The target is a bacterial DUF4332 domain-containing protein, possibly a single domain of it: MIAASEIWGKRIGQDDLKIVEGIGPKICELLNNTGINTWSELADTTVERLQEILESAGDSYAIHNPSTWPRQAAMANDAKWSDLKAWQDELDGGKE

The starting binder is an antibody Fv: VH: QVQLKESGPGLVAPSQSLSITCTVSGFSLTSYDVHWVRQPPGKGLEWLGVINRRGSTGYNSALMSRVSISKDNSKSQVFLKMKSLQTDDTAMYYCARVDIPKDQGYYSFAYWGQGTSVTVSS VL: QAVVTQESALTTSPGETVTLTCRSSTGAIKTYDLLNWVQEKPDHLFTGLIGGVINRLPGVPARFSGSLIGDKAALTITGAQTEDEAIYFCALRLDGNLVFGGGTKLTVL

The two are predicted to dock like this:
Amino acid sequence: MIAASEIWGKRIGQDDLKIVEGIGPKICELLNNTGINTWSELADTTVERLQEILESAGDSYAIHNPSTWPRQAAMANDAKWSDLKAWQDELDGGKE
Amino acid sequence: QVQLKESGPGLVAPSQSLSITCTVSGFSLTSYDVHWVRQPPGKGLEWLGVINRRGSTGYNSALMSRVSISKDNSKSQVFLKMKSLQTDDTAMYYCARVDIPKDQGYYSFAYWGQGTSVTVSS
Amino acid sequence: QAVVTQESALTTSPGETVTLTCRSSTGAIKTYDLLNWVQEKPDHLFTGLIGGVINRLPGVPARFSGSLIGDKAALTITGAQTEDEAIYFCALRLDGNLVFGGGTKLTVL
């Protein structure tokens, strides 16, 4: 297995949700405040629930598309770093 | 209508380089990723690489020293270049568009070109 | 190198249910895997069928379904038609590469 640091060129903290394409510092904080703190927890969260969390946080959050976030988190949780990075290179990064 | 069409040299001598152009229509290369795949005669498919909508590339690790992908968004063209060809590089070469459905966390190979035949022979 | 393995050939009859499988050398295929099924019909006509292990693509007949059976991905054709005679490939993202299986030639007699 190739380590996450080799693929991203930097250290990756355990359960750092920001490894997910589309999750920045503000969204990471929002998810943490709602009880989603680990890659496993994010992987088990439905897209519908994520949409509710984003909508409840305001219009600037509601524009984000979380549809890929649980799958990315599942890959991170299983240390599928090469596959995750390749997938992220193919994604629009959750930018809408 | 979404279409992809490959155009290549047909015949290439061993040790020479290959250039294939994928011309696309019905969509913008700034919005979709394009993959290259080949199929040797009587065999299965082999992924060669991808160029994403932003112009970044990824390659089959077994071939990456010999394969290069680029594009010209304004001409709707994606280019595959491959150097140091050998007879086992003889194959049908395809480009394919990857779709990511808006509300889905997966991708699909919905649209493929017709392929172009490349024979590597003396 | 990671290898994706499929049956080389299967035979079925019109109206029967047939299941094609796809196995990864790196371990069990999971629901989060980026696995596709594609169909090759004569004269190199490729069409996507399934994305993300289970998701039938738009325009694909309802008789095609994707699933997991144990450690393998499966493509099931419920009520096979003569027009389903084709080669079926699975494709899986493995270690940053996209790896195709060897393809299953399905004959419908």

Residues are numbered sequentially along each chain. Binder residues are called heavy or light, and all others are the target's. The site is a largely helical stretch near the target's C-terminus, where Met75, Trp87 and Leu91 offer nonpolar surface among Arg71 and the acidic Asp78, Asp83, Asp89, Glu90 and Asp92.

All structures and outcomes here are predictions, with no experiment behind them. Each design is compared with the reference, the best design so far.

## Heavy 100 and light 94

Heavy Ile100 in CDR-H3 rests against Trp87, Glu90 and Leu91, while light Leu94 grazes Asp83. Would you expect heavy Ile100 to Phe with light Leu94 to Val to destabilise the complex?

Yes, it is likely destabilised. No reliable pose emerges, but a rigid ring may fit poorly where isoleucine nestles.

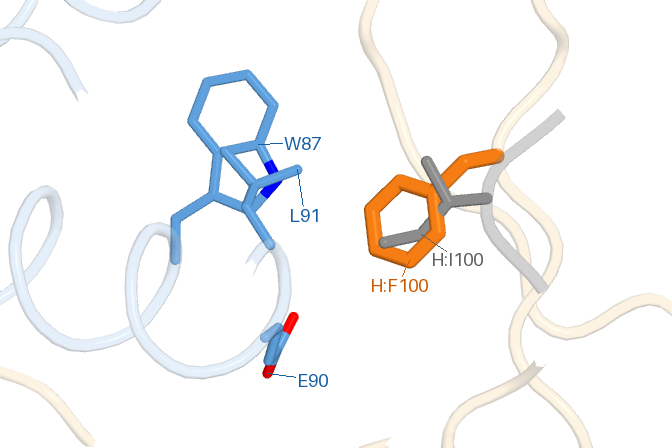
Heavy Ile100 to Phe beside Trp87, Glu90 and Leu91, with the old side chain gray, the new one orange and target residues blue. In every panel, a dashed line is a polar contact in that particular model; the text follows the consensus of the predictions, so the two can differ.

## Heavy 53 and light 52

Heavy Arg53 in CDR-H2 hydrogen-bonds to the Glu90 backbone and leans on Asp92; light Gly52 just reaches Arg71. Would heavy Arg53 to Tyr with light Gly52 to Thr bind better or worse?

Much worse, by prediction, and the binding geometry is uncertain. Losing a positive charge beside acidic residues could be responsible, as could crowding where glycine was.

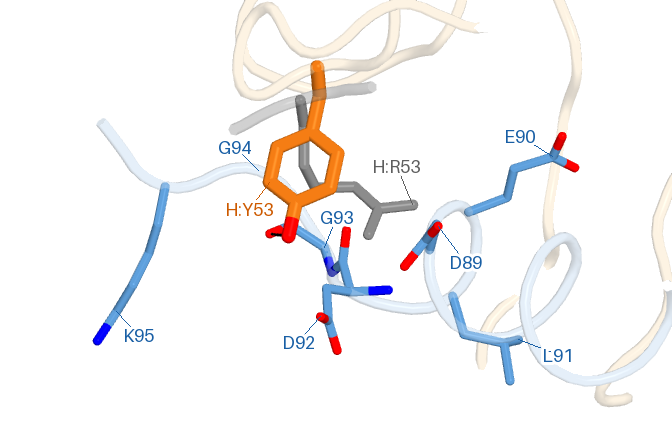
Heavy Arg53 to Tyr beside target residues Asp89 through Lys95.

## Heavy 52 and light 95

Heavy Asn52 hydrogen-bonds to the Asp89 backbone. Light Asp95 in CDR-L3 makes a backbone hydrogen bond with Asp83, despite their like charges. Imagine heavy Asn52 to Trp with light Asp95 to Asn: how would affinity compare?

Predicted affinity is far higher, making this the reference. Heavy Trp52 spreads across Asp89, Glu90, Gly93, Gly94 and Lys95, and heavy Arg54 gains hydrogen bonds to both glycines. Light Asn95 keeps its bond without the repulsion. Broader packing and charge relief may both contribute.

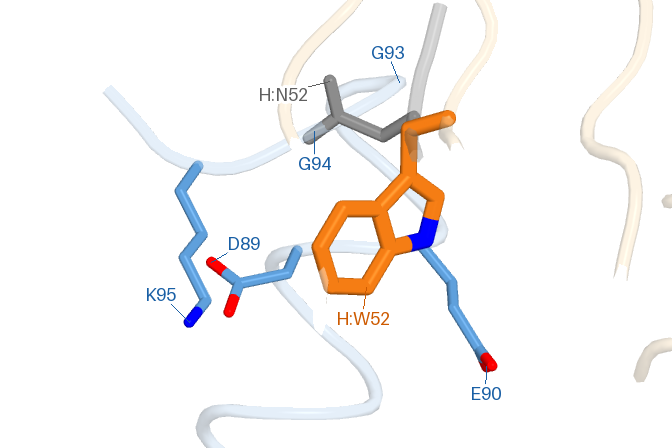
Heavy Asn52 to Trp with Asp89, Glu90 and Gly93 through Lys95.

## Heavy 33 and 106

Heavy Asp33 brushes Glu90 and Gly93, and heavy Tyr106 brushes Arg71 and Trp87. Would heavy Asp33 to Gly with heavy Tyr106 to Phe be a gain or a loss for binding?

A predicted loss. Heavy Phe106 keeps its faint contacts, while heavy Gly33 has no lasting ones. Heavy His35 gains a hydrogen bond to Glu90, but heavy Arg53 loses its bonds to Glu90 and Leu91, and heavy Trp52 leaves Lys95. Perhaps the aspartate helps position CDR-H2.

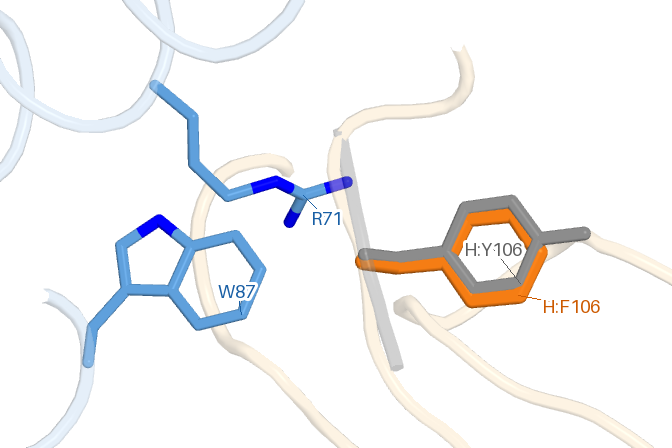
Heavy Tyr106 to Phe near Arg71 and Trp87.

## Heavy 103 and light 32

Heavy Asp103 hydrogen-bonds to Asn65. Light Tyr32 in CDR-L1 covers Arg71, Ala74, Met75, Asp78 and Lys80, bonding to Asp78 and, through backbone, Arg71. How does heavy Asp103 to Thr with light Tyr32 to Phe change affinity?

It probably leaves it unchanged, so the reference stays. Light Phe32 retains everything except the Asp78 bond, suggesting the hydroxyl is dispensable. Heavy Thr103 only skims Ser67, but heavy Lys102 picks up a backbone bond with Asn65, possibly compensating.

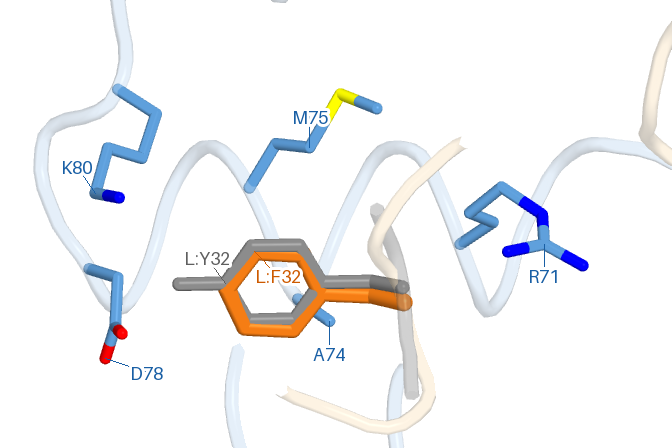
Light Tyr32 to Phe among Arg71, Ala74, Met75, Asp78 and Lys80.

## Light 33 and 94

Light Asp33 makes a backbone hydrogen bond with Arg71, and light Leu94 lies at the fringe near Asp83. What is the net effect of light Asp33 to Trp with light Leu94 to Asp?

A net gain in predicted binding, and both replacements carry forward. The new residues make the same contacts as the old, and a little packing is lost elsewhere, so the contacts do not explain the gain.

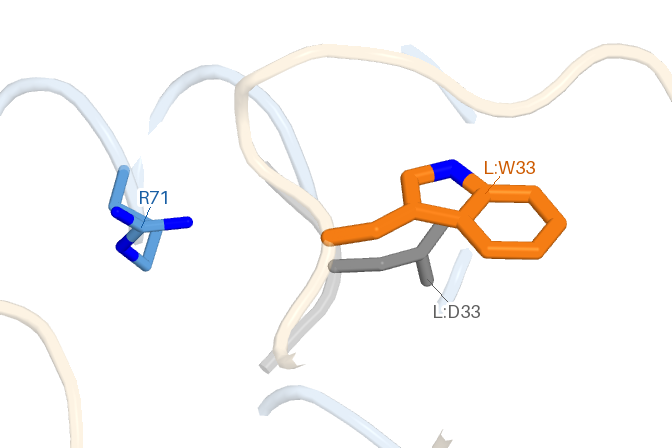
Light Asp33 to Trp beside Arg71.

## Light 32 and 34

Light Tyr32 lies across Arg71, Ala74, Met75 and Asp78, and light Leu34 sits against Arg71, Met75 and Trp87. Would light Tyr32 to Asn with light Leu34 to Tyr destabilise the complex?

Yes, it is likely to be severely destabilised, and no dependable pose is found. Tyrosine may be too bulky for leucine's niche, while asparagine offers less packing surface than a ring.

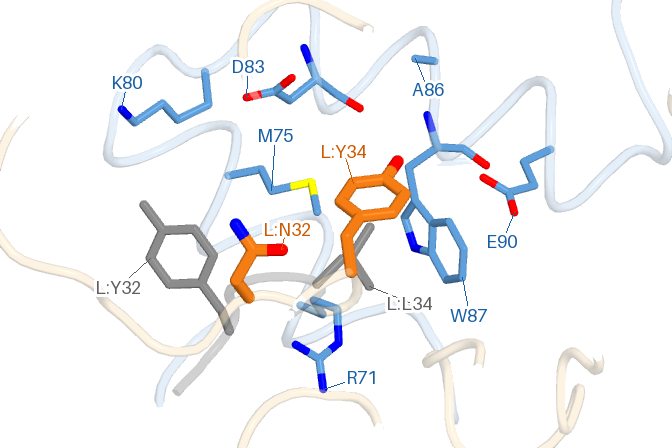
Light Tyr32 to Asn and Leu34 to Tyr, laid onto the earlier design's pose near Arg71, Met75 and Trp87.

## Heavy 103 and 105

Heavy Asp103 bonds to Asn65, and heavy Gly105 uses its backbone to bond with Arg71. Would heavy Asp103 to Glu with heavy Gly105 to Asp bind better or worse?

Far worse, in the model. Heavy Glu103 hardly reaches Asn65 or Ser67. Heavy Asp105 touches Thr68, hydrogen-bonds to Trp87 and forms a salt bridge with Arg71, yet light Tyr32 and Trp33 lose their backbone bonds with that arginine. The new salt bridge may draw Arg71 away from the light chain.

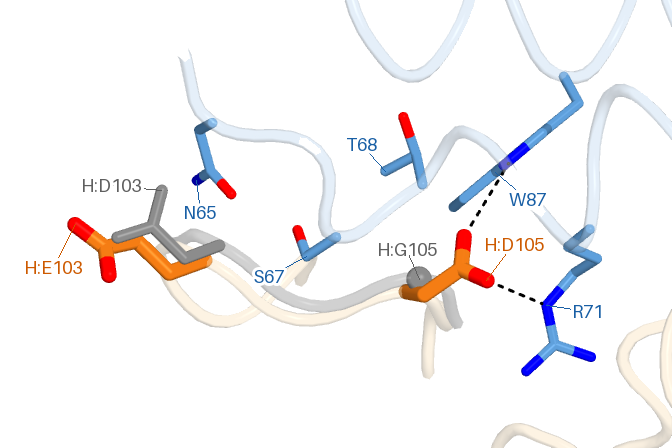
Heavy Gly105 to Asp and Asp103 to Glu with Asn65, Ser67, Thr68, Arg71 and Trp87.

## Heavy 54 and 100

Heavy Arg54 packs and hydrogen-bonds along Asp92 and Gly93; heavy Ile100 meets Trp87, Glu90 and Leu91. Imagine heavy Arg54 to Tyr with heavy Ile100 to Glu: how would affinity compare?

Expected affinity is much lower, with no trustworthy pose. Glutamate would put negative charge on a nonpolar patch beside Glu90, while tyrosine removes positive charge near Asp92. Either could be costly.

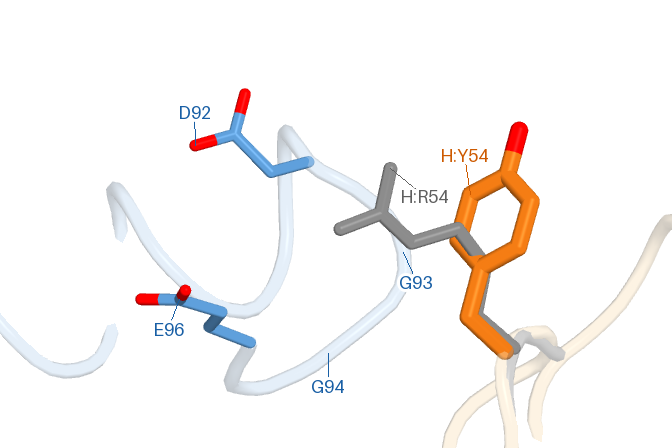
Heavy Arg54 to Tyr, laid onto the earlier design's pose near Asp92, Gly93, Gly94 and Glu96.

## Heavy 58 and light 96

Heavy Gly58 has no consistent target contact, and light Gly96 grazes Asp83 and Ala86. Would heavy Gly58 to Leu with light Gly96 to Ala be a gain or a loss?

A computed gain, giving a new reference. Heavy Leu58 brushes Ala86, and light Ala96 makes a backbone bond with Asp83. Heavy Trp52 packs against Asp89, heavy Arg53 bonds to Gly93, and light Lys30 forms a salt bridge with Asp78. Replacing flexible glycines may steady the loops.

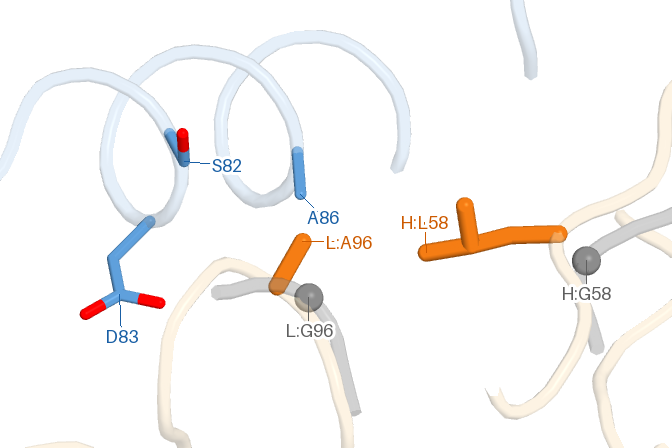
Light Gly96 to Ala and heavy Gly58 to Leu near Ser82, Asp83 and Ala86.

## Heavy 52 and light 96

Heavy Trp52 covers Asp89, Glu90 and Gly93 through Lys95, and light Ala96 has its backbone bond with Asp83. How does heavy Trp52 to Asn with light Ala96 to Gly change affinity?

It probably lowers it sharply. Light Gly96 keeps the bond, but heavy Asn52 only skims Asp89 and Gly93, and heavy Arg53, Arg54 and Ser56 each lose a bond to the target's tail. This suggests the large ring holds that flexible tail against CDR-H2.

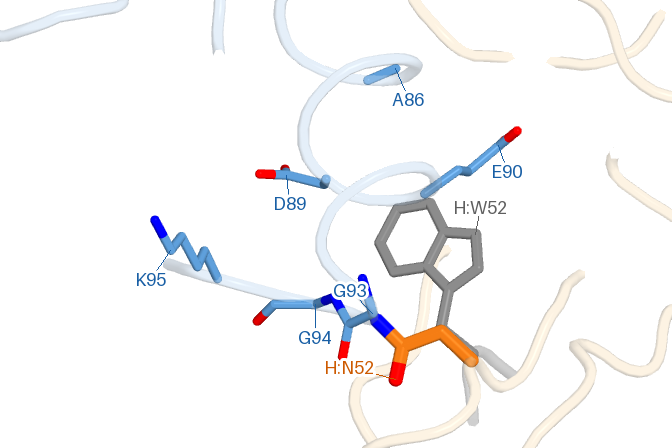
Heavy Trp52 to Asn near Ala86, Asp89, Glu90 and Gly93 through Lys95.

## Heavy 54 and light 32

Heavy Arg54 bonds to the Gly93 and Gly94 backbone, while light Tyr32 spans Arg71, Ala74, Met75 and Asp78. What is the net effect of heavy Arg54 to Lys with light Tyr32 to Ser?

Essentially none is predicted, and the reference stands. Heavy Lys54 stays positive and bonds to Asp92 and Gly93. Light Ser32 touches only Arg71, but light Lys30 and Trp33 now pack against Asp78 and Lys80, perhaps making up for the ring.

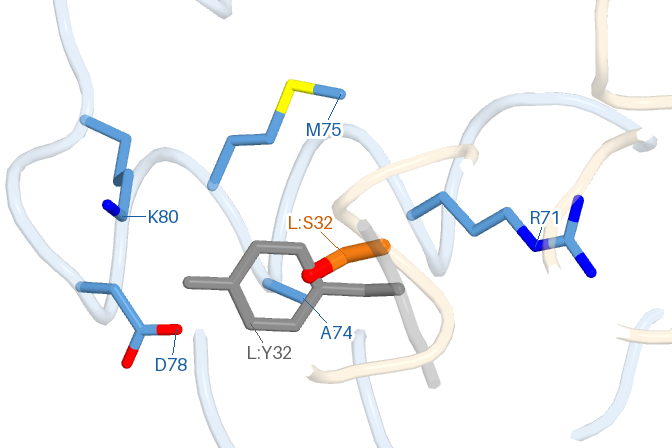
Light Tyr32 to Ser among Arg71, Ala74, Met75, Asp78 and Lys80.

## Heavy 54 and light 96

Heavy Arg54 lies along Gly93 and Gly94, and light Ala96 bonds through backbone with Asp83. Would heavy Arg54 to Ser with light Ala96 to Ser destabilise the complex?

Yes, it is likely destabilised greatly. Heavy Ser54 still bonds to Gly93, but light Ser96 loses the Asp83 bond and merely brushes Ala86. Heavy Ser56 gains contact with Gly94, while heavy Trp52 leaves Asp89 and Lys95. Position 54 may need a long, positive side chain, though the light replacement could share the blame.

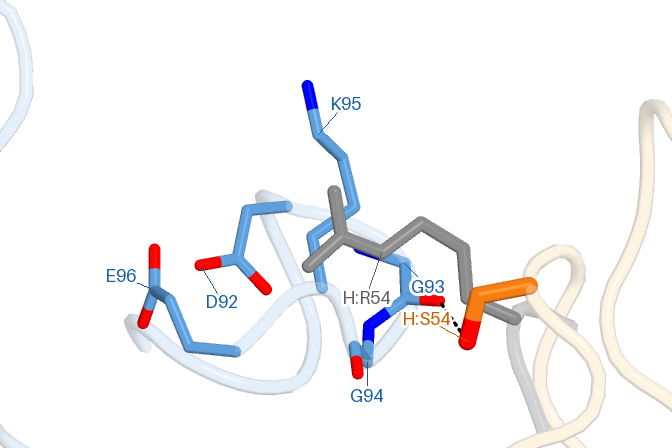
Heavy Arg54 to Ser beside Asp92 through Glu96.

## Light 32 and 34 again

Light Tyr32 bonds to Arg71 and Asp78, and light Leu34 packs against Arg71, Met75 and Trp87. Would light Tyr32 to Glu with light Leu34 to Met bind better or worse?

Much worse, by prediction. Light Glu32 touches Arg71 and Ala74 but loses both bonds and sits near Asp78. Light Met34 keeps Met75 and Trp87 but loses Arg71. Since serine is tolerated at 32, charge repulsion or the change at 34 seems a likelier cause than the missing ring alone.

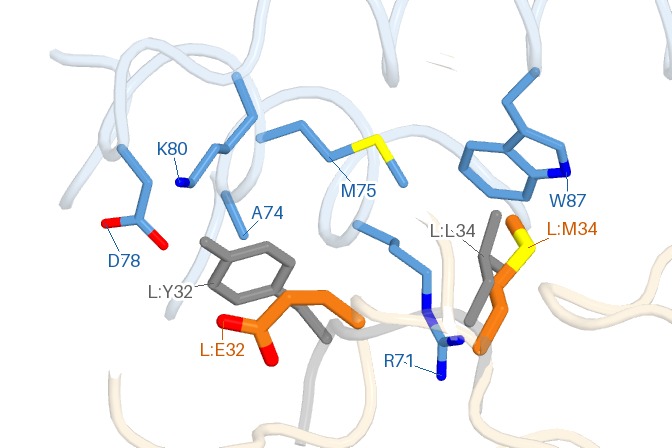
Light Tyr32 to Glu and Leu34 to Met near Arg71, Ala74, Met75, Asp78 and Trp87.

## Heavy 52 and 53

Heavy Trp52 spans Asp89, Glu90 and Gly93 through Lys95, and heavy Arg53 bonds to the backbone of Glu90, Leu91 and Gly93. Imagine heavy Trp52 to Asn with heavy Arg53 to Ser: how would affinity compare?

Modelled affinity is far lower. Heavy Asn52 scarcely reaches Asp89, heavy Ser53 holds only Gly93, and heavy Arg54 and Ser56 lose bonds to the tail. The smaller side chains apparently cannot secure it.

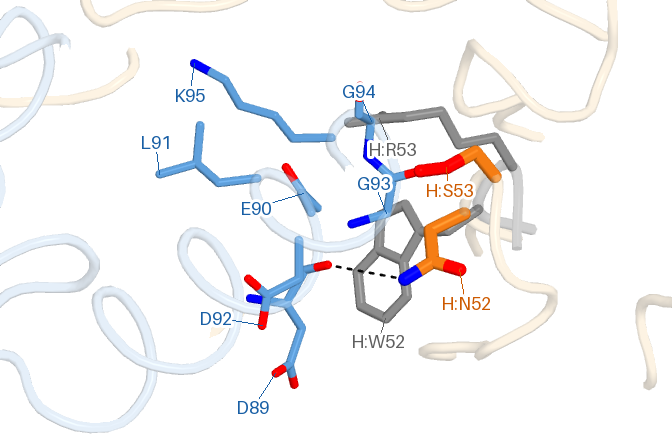
Heavy Trp52 to Asn and Arg53 to Ser beside Asp89 through Lys95.

## The overall best design

The best design carries heavy Trp52 and Leu58 with light Trp33, Asp94, Asn95 and Ala96: VH: QVQLKESGPGLVAPSQSLSITCTVSGFSLTSYDVHWVRQPPGKGLEWLGVIWRRGSTLYNSALMSRVSISKDNSKSQVFLKMKSLQTDDTAMYYCARVDIPKDQGYYSFAYWGQGTSVTVSS VL: QAVVTQESALTTSPGETVTLTCRSSTGAIKTYWLLNWVQEKPDHLFTGLIGGVINRLPGVPARFSGSLIGDKAALTITGAQTEDEAIYFCALRDNANLVFGGGTKLTVL

Its interface is confidently modelled, and it is predicted to bind far better than the starting antibody.

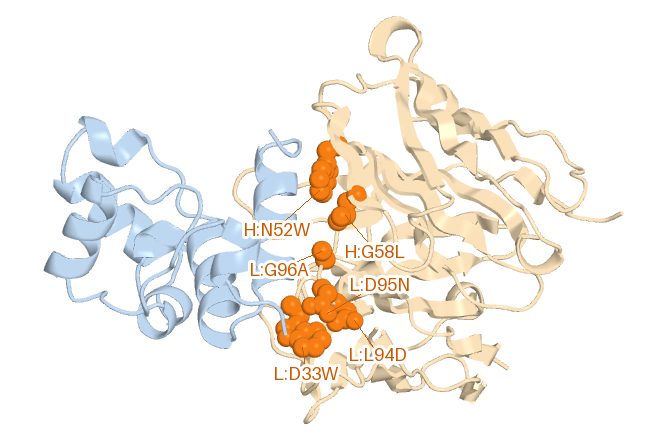
The final complex, target pale blue and binder pale orange, with side chains that differ from the start as orange spheres.

## What this target wants

Every replacement comes paired with another, so individual preferences are inferences. The predictions favor a broad aromatic ring at heavy 52, lying over the end of the target's helix and its tail. Beside it they favor long, positive side chains that bond to the target's backbone: arginine at heavy 53, and arginine or lysine at heavy 54.

Around Met75, Trp87 and Leu91, they favor the aliphatic light Leu34 and heavy Ile100. Glycine at heavy 105 leaves Arg71 available to CDR-L1, where light 32 accepts tyrosine, phenylalanine or, alongside heavy Lys54, serine. Near Asp83, the favored design has neutral Asn95 and small Ala96 in the light chain.

The predictions argue against shrinking heavy 52 to 54, stripping the side chain from heavy 33, putting rings at heavy 100 or light 34, and placing acids at heavy 100 or light 32, next to the target's own. Even a salt bridge to Arg71 is best avoided if it displaces existing backbone bonds.